# Reading an antibody interface with PqqD, mutation by mutation

A methionine at the very start of the chain marks this site on bacterial coenzyme PQQ synthesis protein D (PqqD). Around it lie loops and helices that mix hydrophobic and charged side chains. The binder is an antibody Fv. Every structure here, and every verdict on whether a mutation strengthens, weakens or preserves binding, comes from computation rather than measurement.

Target sequence: MQTERLKTLAISDSGFIFDPSSGDTFNTNDIGIQIINLLKQGKDFNDIMDQLIEDYEVTENELEADLRDYIQTLKNYHMV

Starting design: VH: QVQLQESGPGLVKPSETLSLTCTVSGFPIGKVDWHWVRQAPGKGLEWLGVIDFLGDTEYNTPFTSRLTISVDTSKNQFSLKLSSVTAADTAVYYCARQSNGALDHWGQGTLVTVSS VL: EIVLTQSPDFQSVTPKEKVTITCRASQSVDDDLHWYQQKPDQSPKLLIKHASTLESGIPSRFSGSGSGTDFTLTINSLEAEDAATYYCQQSDSWPLTFGQGTKLEIK

In silico complex, binder last:
């Protein structure tokens, strides 16, 4: 998975994301920002899972599904 | 504890399909990306392709028309099929696990010889 | 495609000496550069990840440095068991590529 596109995103502390290359926008929450930052660091899916399980009270199955859906969304916007 | 083991026929006839399976133990296959790498006798390492944790694949340019990588989550396995093989495809084939871009676990390798 | 060029191709080295192997990328790979050791008839073994991070279980005589296009693997005080072929690999862009390898032999 390539993360160079993520480095070009404009991300506000409030979760507003602007892609200057496409003009697309979307909103995310604090967890979504954390996921993007971990991807920018080159973390893989398992590392992100481990970090998020430590940080939040969620089941592994719920988190896995949500994380897969979120990354698929980033792929659909061509951000990864 | 993570172990990868390649399996498949060691001899394949020219023009046929090379088929290999990597069996993964000690780690759930759907959590990271998995690679195939080969090494022709006396040569260096050549990356073939990857299947990511979402099931998407990337193939090295020379192989885009001949290579298929797939995953079977129920068996904790991923596989390689390389069609229309020639003697140039004779190599040791490795499966490998990705950790943040690096390949941190490798199978033992299996030699595949393409010969009539 | 990013070409990784290692230097030297081959080196014969006396035990306890310092060994330096270089890897040059045809364009920047940031720190997405990894080093492997391969002994005869064995699988490659990860030594260094992300230019400079030592993989768990690897002796501290191995170290890595560099960023961008110029990278170095260093073996301080070479041991006989370090006779092997060493490869760099970049993970910055598809396709993933390896250097051509550097073979170390012990005098």
């Amino acid at each position: 998975m390539q993360t160079e596109r993520l480095k070009t995103l404009a991300i506000s502390d409030s979760g507003f994301i602007f892609d200057p290359s496409s003009g697309d926008t979307f909103n995310t929450n604090d967890i979504g920002i954390q996921i993007i930052n971990l991807l920018k660091q080159g973390k893989d899916f398992n590392d992100i899972m481990d970090q998020l399980i430590e940080d939040y009270e969620v089941t592994e199955n719920e988190l896995e599904a949500d994380l897969r859906d979120y990354i698929q969304t980033l792929k659909n916007y061509h951000m990864v | 504890q993570v172990q990868l083991q390649e399996s498949g026929p060691g001899l394949v006839k020219p023009s046929e399909t090379l088929s290999l399976t990597c069996t993964v133990s000690g780690f759930p296959i759907g959590k990271v990306d998995w690679h195939w790498v080969r090494q022709a006798p006396g040569k260096g390492l050549e990356w073939l392709g990857v299947i990511d944790f979402l099931g998407d694949t990337e193939y090295n340019t020379p192989f885009t028309s001949r290579l298929t990588i797939s995953v079977d989550t129920s068996k904790n396995q991923f596989s390689l099929k390389l069609s229309s093989v020639t003697a140039a495809d004779t190599a040791v084939y490795y499966c490998a696990r990705q950790s943040n871009g690096a390949l941190d676990h490798w199978g033992q390798g299996t030699l595949v010889t393409v010969s009539s | 495609e990013i070409v990784l060029t290692q230097s030297p191709d081959f080196q014969s080295v006396t035990p306890k000496e310092k060994v330096t192997i270089t890897c040059r990328a045809s364009q920047s790979v940031d720190d997405d550069l990894h080093w492997y050791q391969q002994k005869p008839d064995q699988s490659p073994k990860l030594l260094i990840k992300h230019a400079s991070t030592l993989e768990s279980g690897i002796p501290s005589r191995f170290s890595g440095s560099g960023s961008g296009t110029d990278f170095t693997l260093t073996i301080n005080s070479l041991e006989a068991e370090d006779a092997a072929t060493y490869y760099c690999q970049q993970s910055d862009s598809w396709p993933l590529t390896f250097g051509q390898g550097t073979k170390l032999e012990i005098k």

Numbering runs sequentially along each chain. Binder residues are marked heavy-chain or light-chain, and all others belong to the target.

In the starting model, heavy-chain F53 and L54 rest against a surface formed by M1, F45, R68, I71 and K75. Heavy-chain D52 and D56 form salt bridges with K75, while heavy-chain K31 pairs with E60 and E64.

## Step 1: heavy-chain G101→Q

Q: Does heavy-chain G101→Q, in CDR-H3, help or hurt predicted binding?

A: Neither. The glycine has no steady target contact. Glutamine hydrogen-bonds to T3, and the backbone of light-chain S91 bonds to Q2, but heavy-chain N100 loses its hydrogen bonds to D47 and the D44 backbone. Gains and losses may cancel, and the starting design stays.

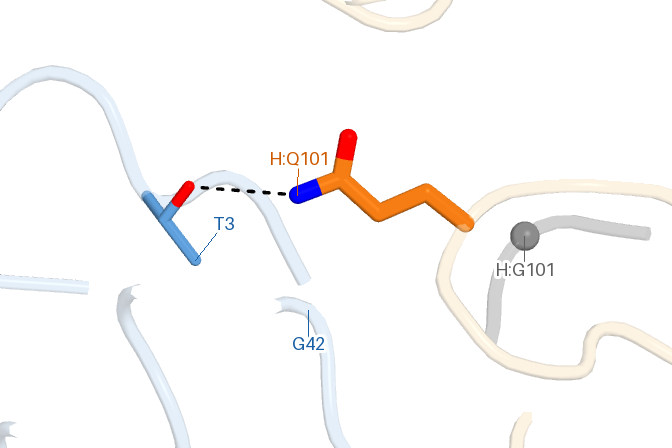
Heavy-chain G101→Q, with the old residue in gray, the new one in orange, and target T3 and G42 in blue. These views use one predicted model apiece and draw its polar contacts as dashes; only those that persist from model to model count as bonds in the text.

## Step 2: light-chain W94→Y

Q: Imagine the starting design with only light-chain W94→Y, in CDR-L3. How would its predicted affinity compare?

A: It is predicted to be far higher. Tryptophan lies against Q2. Tyrosine keeps that contact, also packs against M1 and hydrogen-bonds to its backbone. Heavy-chain D33 and L54 now engage M1 too, and heavy-chain V32 meets D44. The smaller, hydroxyl-tipped ring seems to let both chains settle around the target's N-terminus. The mutation is carried forward.

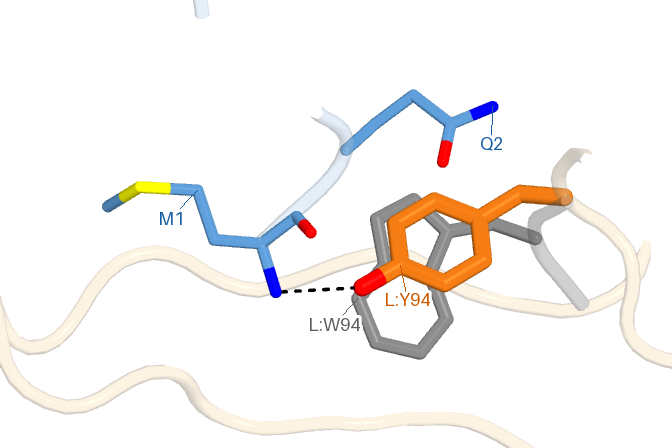
Light-chain W94→Y beside target M1 and Q2.

## Step 3: heavy-chain G30→R

Q: In what direction, if any, would heavy-chain G30→R, in CDR-H1, move predicted binding?

A: Upward, in the model. Glycine offers only a backbone hydrogen bond to R68. Arginine preserves it, lies along E64 and R68, and forms a salt bridge with E64. These gains apparently outweigh placing a positive charge near R68. The mutation joins the best design so far.

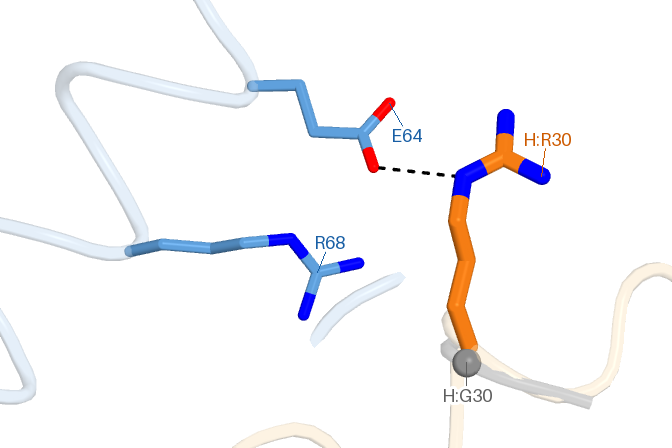
Heavy-chain G30→R with target E64 and R68.

## Step 4: heavy-chain G101→Q

Q: With light-chain Y94 and heavy-chain R30 in place, does heavy-chain G101→Q help or hurt?

A: Neither, as predicted binding is about the same. Where glycine has no lasting contact, glutamine now leans on G42. Heavy-chain N100 again gives up its bonds to D47 and the D44 backbone, suggesting another even trade. Glycine stays.

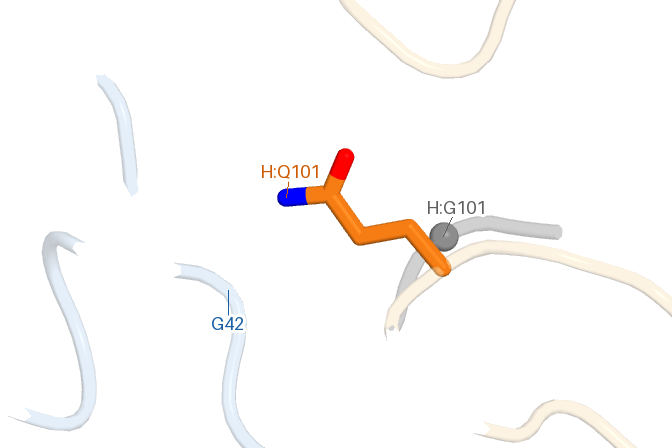
Heavy-chain G101→Q near target G42.

## Step 5: heavy-chain N100→E

Q: Suppose the best design so far differs only by heavy-chain N100→E, in CDR-H3. How would affinity compare?

A: Predicted affinity is higher. Asparagine touches G42 and hydrogen-bonds to D47 and the D44 backbone. Glutamate exchanges these for packing and a salt bridge with K43, while its own backbone still bonds to D44. Pairing with the lysine probably repays the cost of sitting near acidic D47. The mutation is kept.

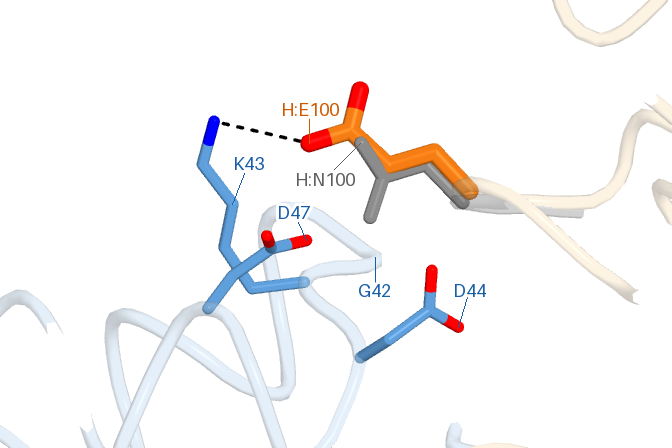
Heavy-chain N100→E with target G42, K43, D44 and D47.

## Step 6: heavy-chain Q98→E

Q: Which way, if any, would heavy-chain Q98→E, in CDR-H3, shift binding?

A: Sharply downward, by prediction. Glutamine hydrogen-bonds to D44, whereas glutamate hardly meets it. The backbone bond from heavy-chain E100 to D44 also goes, and heavy-chain R30 and L54 stop packing against R68. Replacing a hydrogen-bond donor with a negative charge likely makes D44 a repulsive neighbour. Glutamine stays.

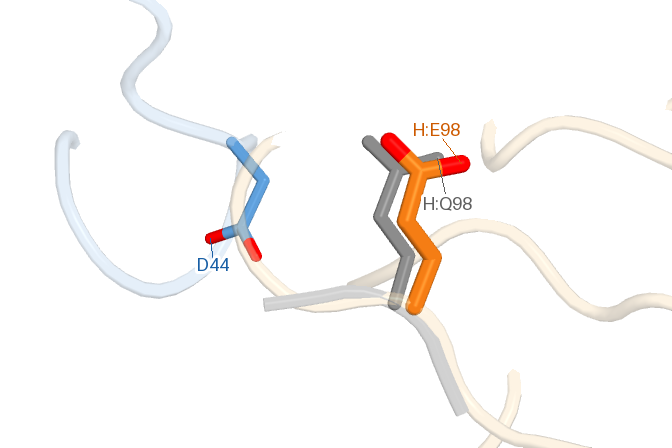
Heavy-chain Q98→E beside target D44.

## Step 7: heavy-chain R30→I

Q: Would heavy-chain R30→I hurt or help binding?

A: It is predicted to hurt greatly. Isoleucine retains the backbone bond to R68 but loses arginine's packing and its salt bridge with E64. Heavy-chain Q98 also loses its bond to D44, although the backbone of light-chain D92 gains one to Q2. A short, branched hydrocarbon seems ill suited to this charged surface, and arginine remains.

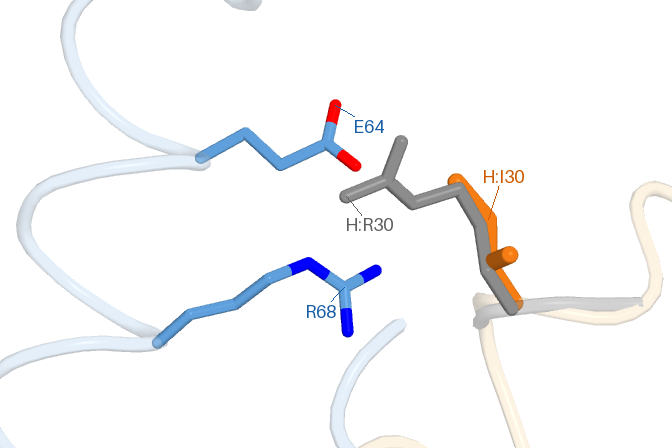
Heavy-chain R30→I with target E64 and R68.

## Step 8: heavy-chain F27→Y

Q: Picture the best design so far with just heavy-chain F27→Y, in CDR-H1. How would its affinity compare?

A: Much lower affinity is expected. Phenylalanine packs against N46. Tyrosine hydrogen-bonds to it instead, and the bond between heavy-chain Q98 and target D44 disappears. Accommodating the hydroxyl may disturb the fit along this stretch of the target, so a new hydrogen bond need not be a gain. Phenylalanine stays.

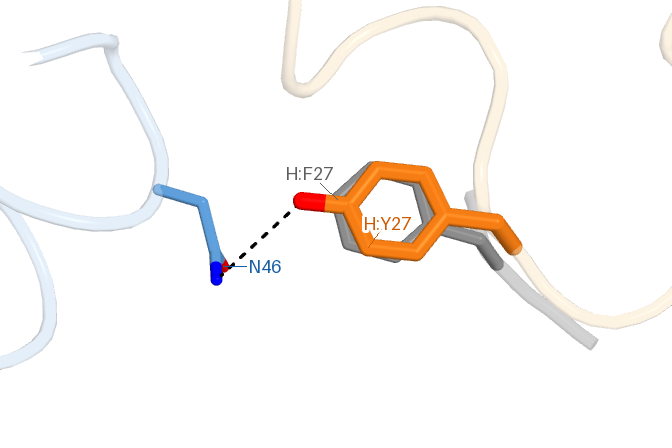
Heavy-chain F27→Y next to target N46.

## Step 9: heavy-chain F53→M

Q: In what direction, if any, would heavy-chain F53→M, in CDR-H2, move binding?

A: Far downward, in the prediction. Methionine touches M1, F45 and I71 as phenylalanine does, and keeps the backbone bond to R68. Heavy-chain L54 loses M1, while heavy-chain E100 picks up G42. These small shifts do not explain so large a drop, though a rigid ring may fill the space better. Phenylalanine is retained.

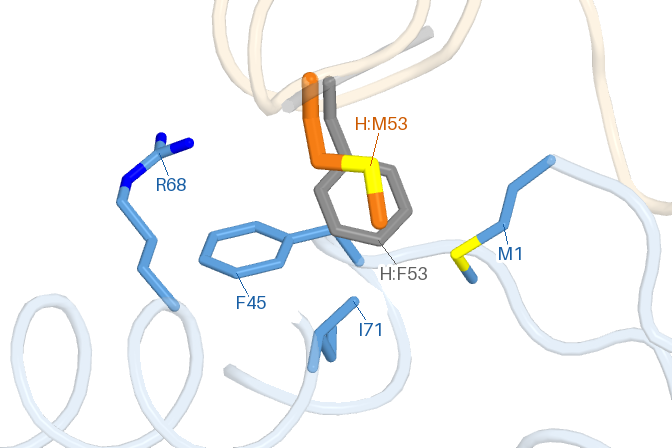
Heavy-chain F53→M among target M1, F45, R68 and I71.

## Step 10: light-chain D92→Y

Q: Does light-chain D92→Y, in CDR-L3, help or hurt binding?

A: Neither, according to the model. Aspartate sits near the similarly charged E4. Tyrosine removes that charge but only grazes E4, which suggests that the repulsion costs little and the ring adds little. The mutation is not adopted.

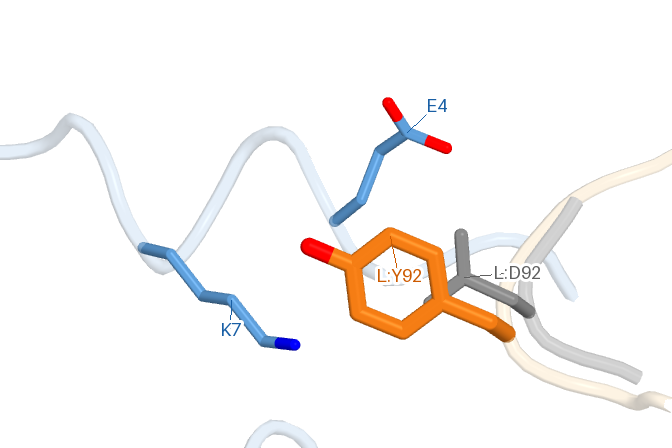
Light-chain D92→Y with target E4 and K7.

## Step 11: heavy-chain D33→L

Q: Imagine changing only heavy-chain D33→L, in CDR-H1. How would affinity compare with the best design so far?

A: It is predicted to be far lower. Aspartate hydrogen-bonds to the M1 backbone, which a leucine side chain cannot do. The variant yields no reliable model of the complex, so blaming that bond is an inference. Aspartate stays.

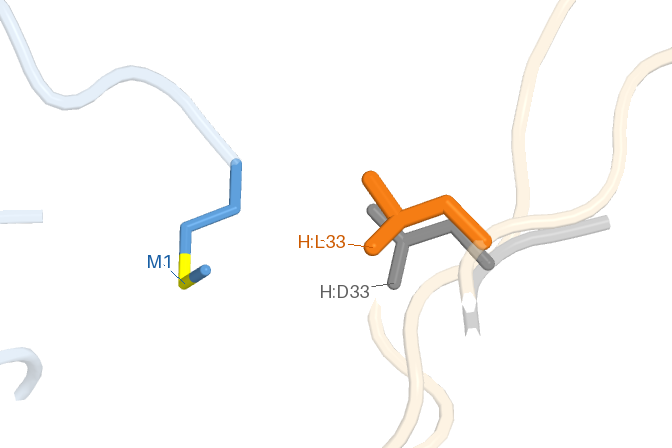
Heavy-chain D33→L near target M1.

## Step 12: heavy-chain L54→W

Q: Where, if anywhere, would heavy-chain L54→W, in CDR-H2, take binding?

A: Steeply downward, as computed. Leucine nestles among M1, R68, I71, Q72 and K75. With tryptophan, the antibody cannot be placed on the target with confidence. The bulky indole may not fit a space that leucine already fills, and leucine is kept.

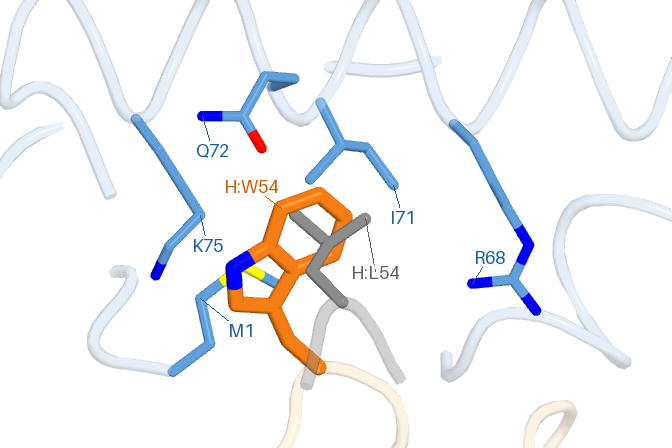
Heavy-chain L54→W with target M1, R68, I71, Q72 and K75.

## Step 13: heavy-chain Q98→N

Q: Would heavy-chain Q98→N help or hurt binding?

A: It hurts predicted binding. Asparagine keeps the amide but is a carbon shorter, and the hydrogen bond to D44 fades to a marginal contact. Light-chain Y94 also stops packing against M1. Together with step 6, this suggests the position needs both a donor and enough reach. Glutamine remains.

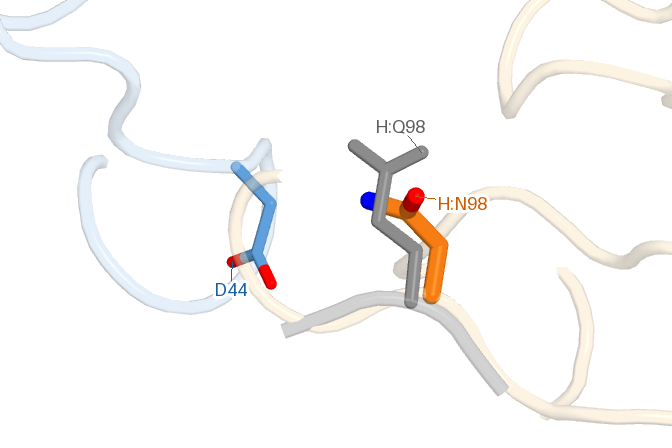
Heavy-chain Q98→N beside target D44.

## Step 14: heavy-chain R30→W

Q: Consider the best design so far with heavy-chain R30→W alone. How would its affinity compare?

A: Modelled affinity is lower. Tryptophan packs against F45 and E64 but lacks arginine's salt bridge and its contacts with R68. Heavy-chain K31 loses F45 and heavy-chain Q98 loses its D44 bond, while heavy-chain E100 gains G42. The ring's packing seems to compensate only in part, so arginine stays.

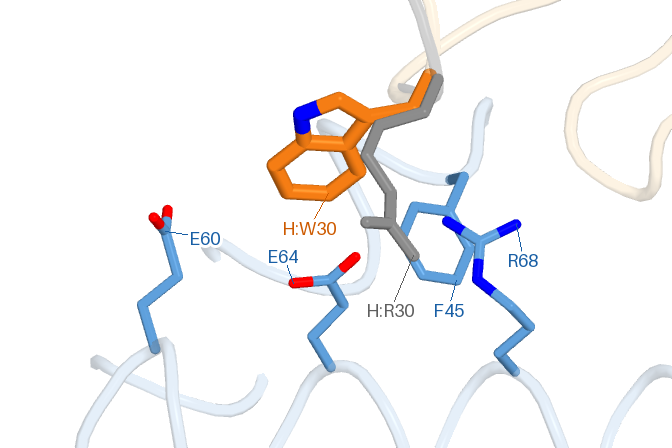
Heavy-chain R30→W with target F45, E60, E64 and R68.

## Step 15: heavy-chain R30→D

Q: In which direction, if any, would heavy-chain R30→D push binding?

A: Strongly downward, in the model. Aspartate forms a salt bridge with R68 but puts a negative charge beside E64, arginine's former partner. Heavy-chain K31 now pairs with E64 and comes close to positive R68, while heavy-chain Q98 and E100 lose their bonds to D44. The reversed charge appears to unsettle the surrounding polar network. Arginine is retained.

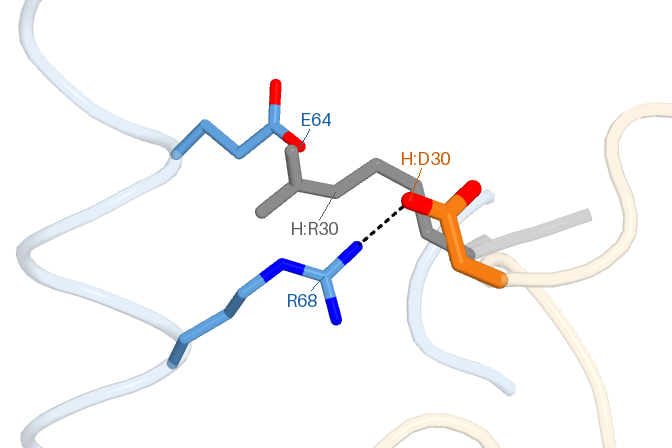
Heavy-chain R30→D with target E64 and R68.

## Step 16: heavy-chain D52→G

Q: Does heavy-chain D52→G, in CDR-H2, hurt or help binding?

A: It is expected to hurt badly. Aspartate rests against M1 and forms a salt bridge with K75. Glycine has no side chain for either role and may loosen the loop, although no trustworthy bound arrangement emerges to confirm this. Aspartate stays.

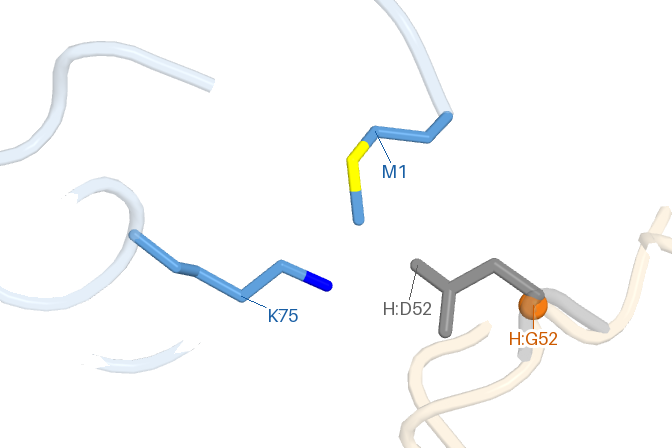
Heavy-chain D52→G, laid onto the earlier design's pose, with target M1 and K75.

## Step 17: heavy-chain F53→Q

Q: If heavy-chain F53→Q were the only difference from the best design so far, how would affinity compare?

A: Predicted affinity is far lower. Glutamine holds on to F45 and the backbone bond to R68 but loses M1 and I71. Packing also lapses between heavy-chain R30 and target R68, heavy-chain K31 and target F45, and heavy-chain L54 and target M1, though heavy-chain E100 gains G42. A polar amide seems a poor match for this hydrophobic patch. Phenylalanine remains.

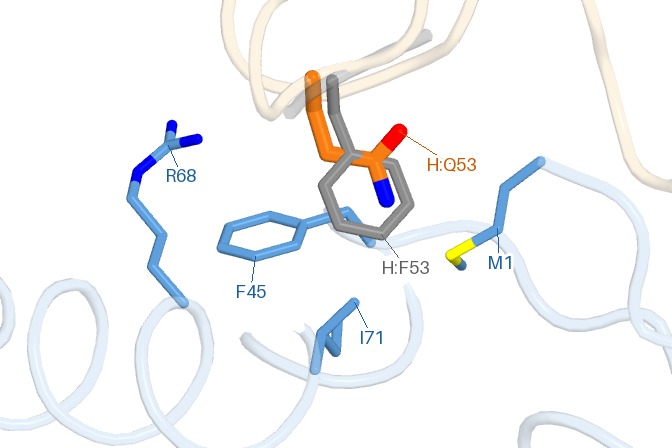
Heavy-chain F53→Q among target M1, F45, R68 and I71.

## Step 18: light-chain Y94→V

Q: Which way, if any, would light-chain Y94→V move binding?

A: Downward, by prediction. Valine still touches Q2 but neither packs against M1 nor bonds to its backbone. The original tryptophan also lacks those contacts, which points to M1 as the likely source of tyrosine's advantage. Tyrosine stays.

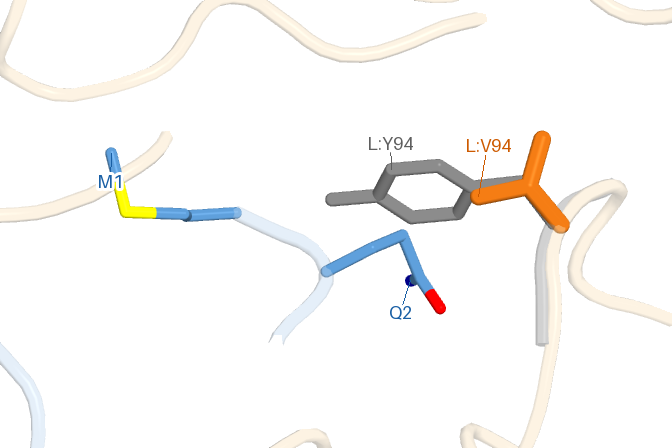
Light-chain Y94→V beside target M1 and Q2.

## What PqqD wants from a binder

The best design overall carries light-chain W94→Y + heavy-chain G30→R + heavy-chain N100→E. It is predicted to bind far better than the start, and its interface is modelled with confidence.

Final design: VH: QVQLQESGPGLVKPSETLSLTCTVSGFPIRKVDWHWVRQAPGKGLEWLGVIDFLGDTEYNTPFTSRLTISVDTSKNQFSLKLSSVTAADTAVYYCARQSEGALDHWGQGTLVTVSS VL: EIVLTQSPDFQSVTPKEKVTITCRASQSVDDDLHWYQQKPDQSPKLLIKHASTLESGIPSRFSGSGSGTDFTLTINSLEAEDAATYYCQQSDSYPLTFGQGTKLEIK

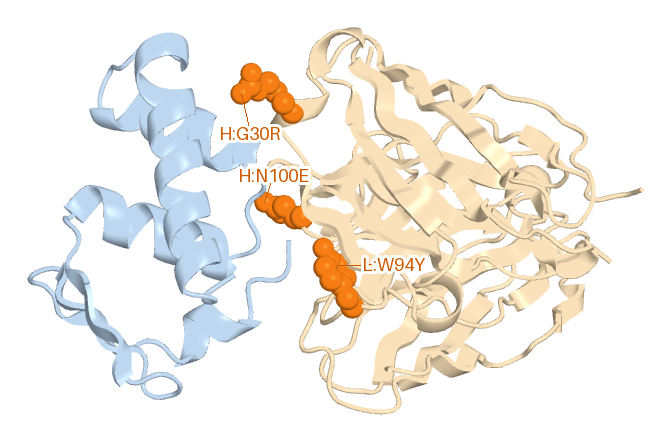
The final complex, with the target in pale blue, the binder in pale orange and the side chains that differ from the start as orange spheres.

The predictions favor a binder that surrounds M1. Light-chain Y94 and heavy-chain D33 supply hydrogen bonds to its backbone, while the aromatic heavy-chain F53 and the medium-sized aliphatic heavy-chain L54 cover M1 and I71. Another plain aromatic ring, heavy-chain F27, suits N46.

Around this core, the models favor matched charges and sufficient reach: a long, positive heavy-chain R30 for E64, an acidic heavy-chain E100 for K43, an acidic heavy-chain D52 for K75, and the neutral donor heavy-chain Q98 for D44.

On the heavy chain, the predictions argue against acidic or hydrophobic replacements at 30, an acid or shorter amide at 98, a hydroxyl on the ring at 27, flexible substitutes for the ring at 53, extra bulk at 54, and removing the aspartates at 33 and 52. The mutations tried at heavy-chain 101 and light-chain 92 make little predicted difference. Above all, the models favor new contacts that leave the existing hold on M1 and D44 in place.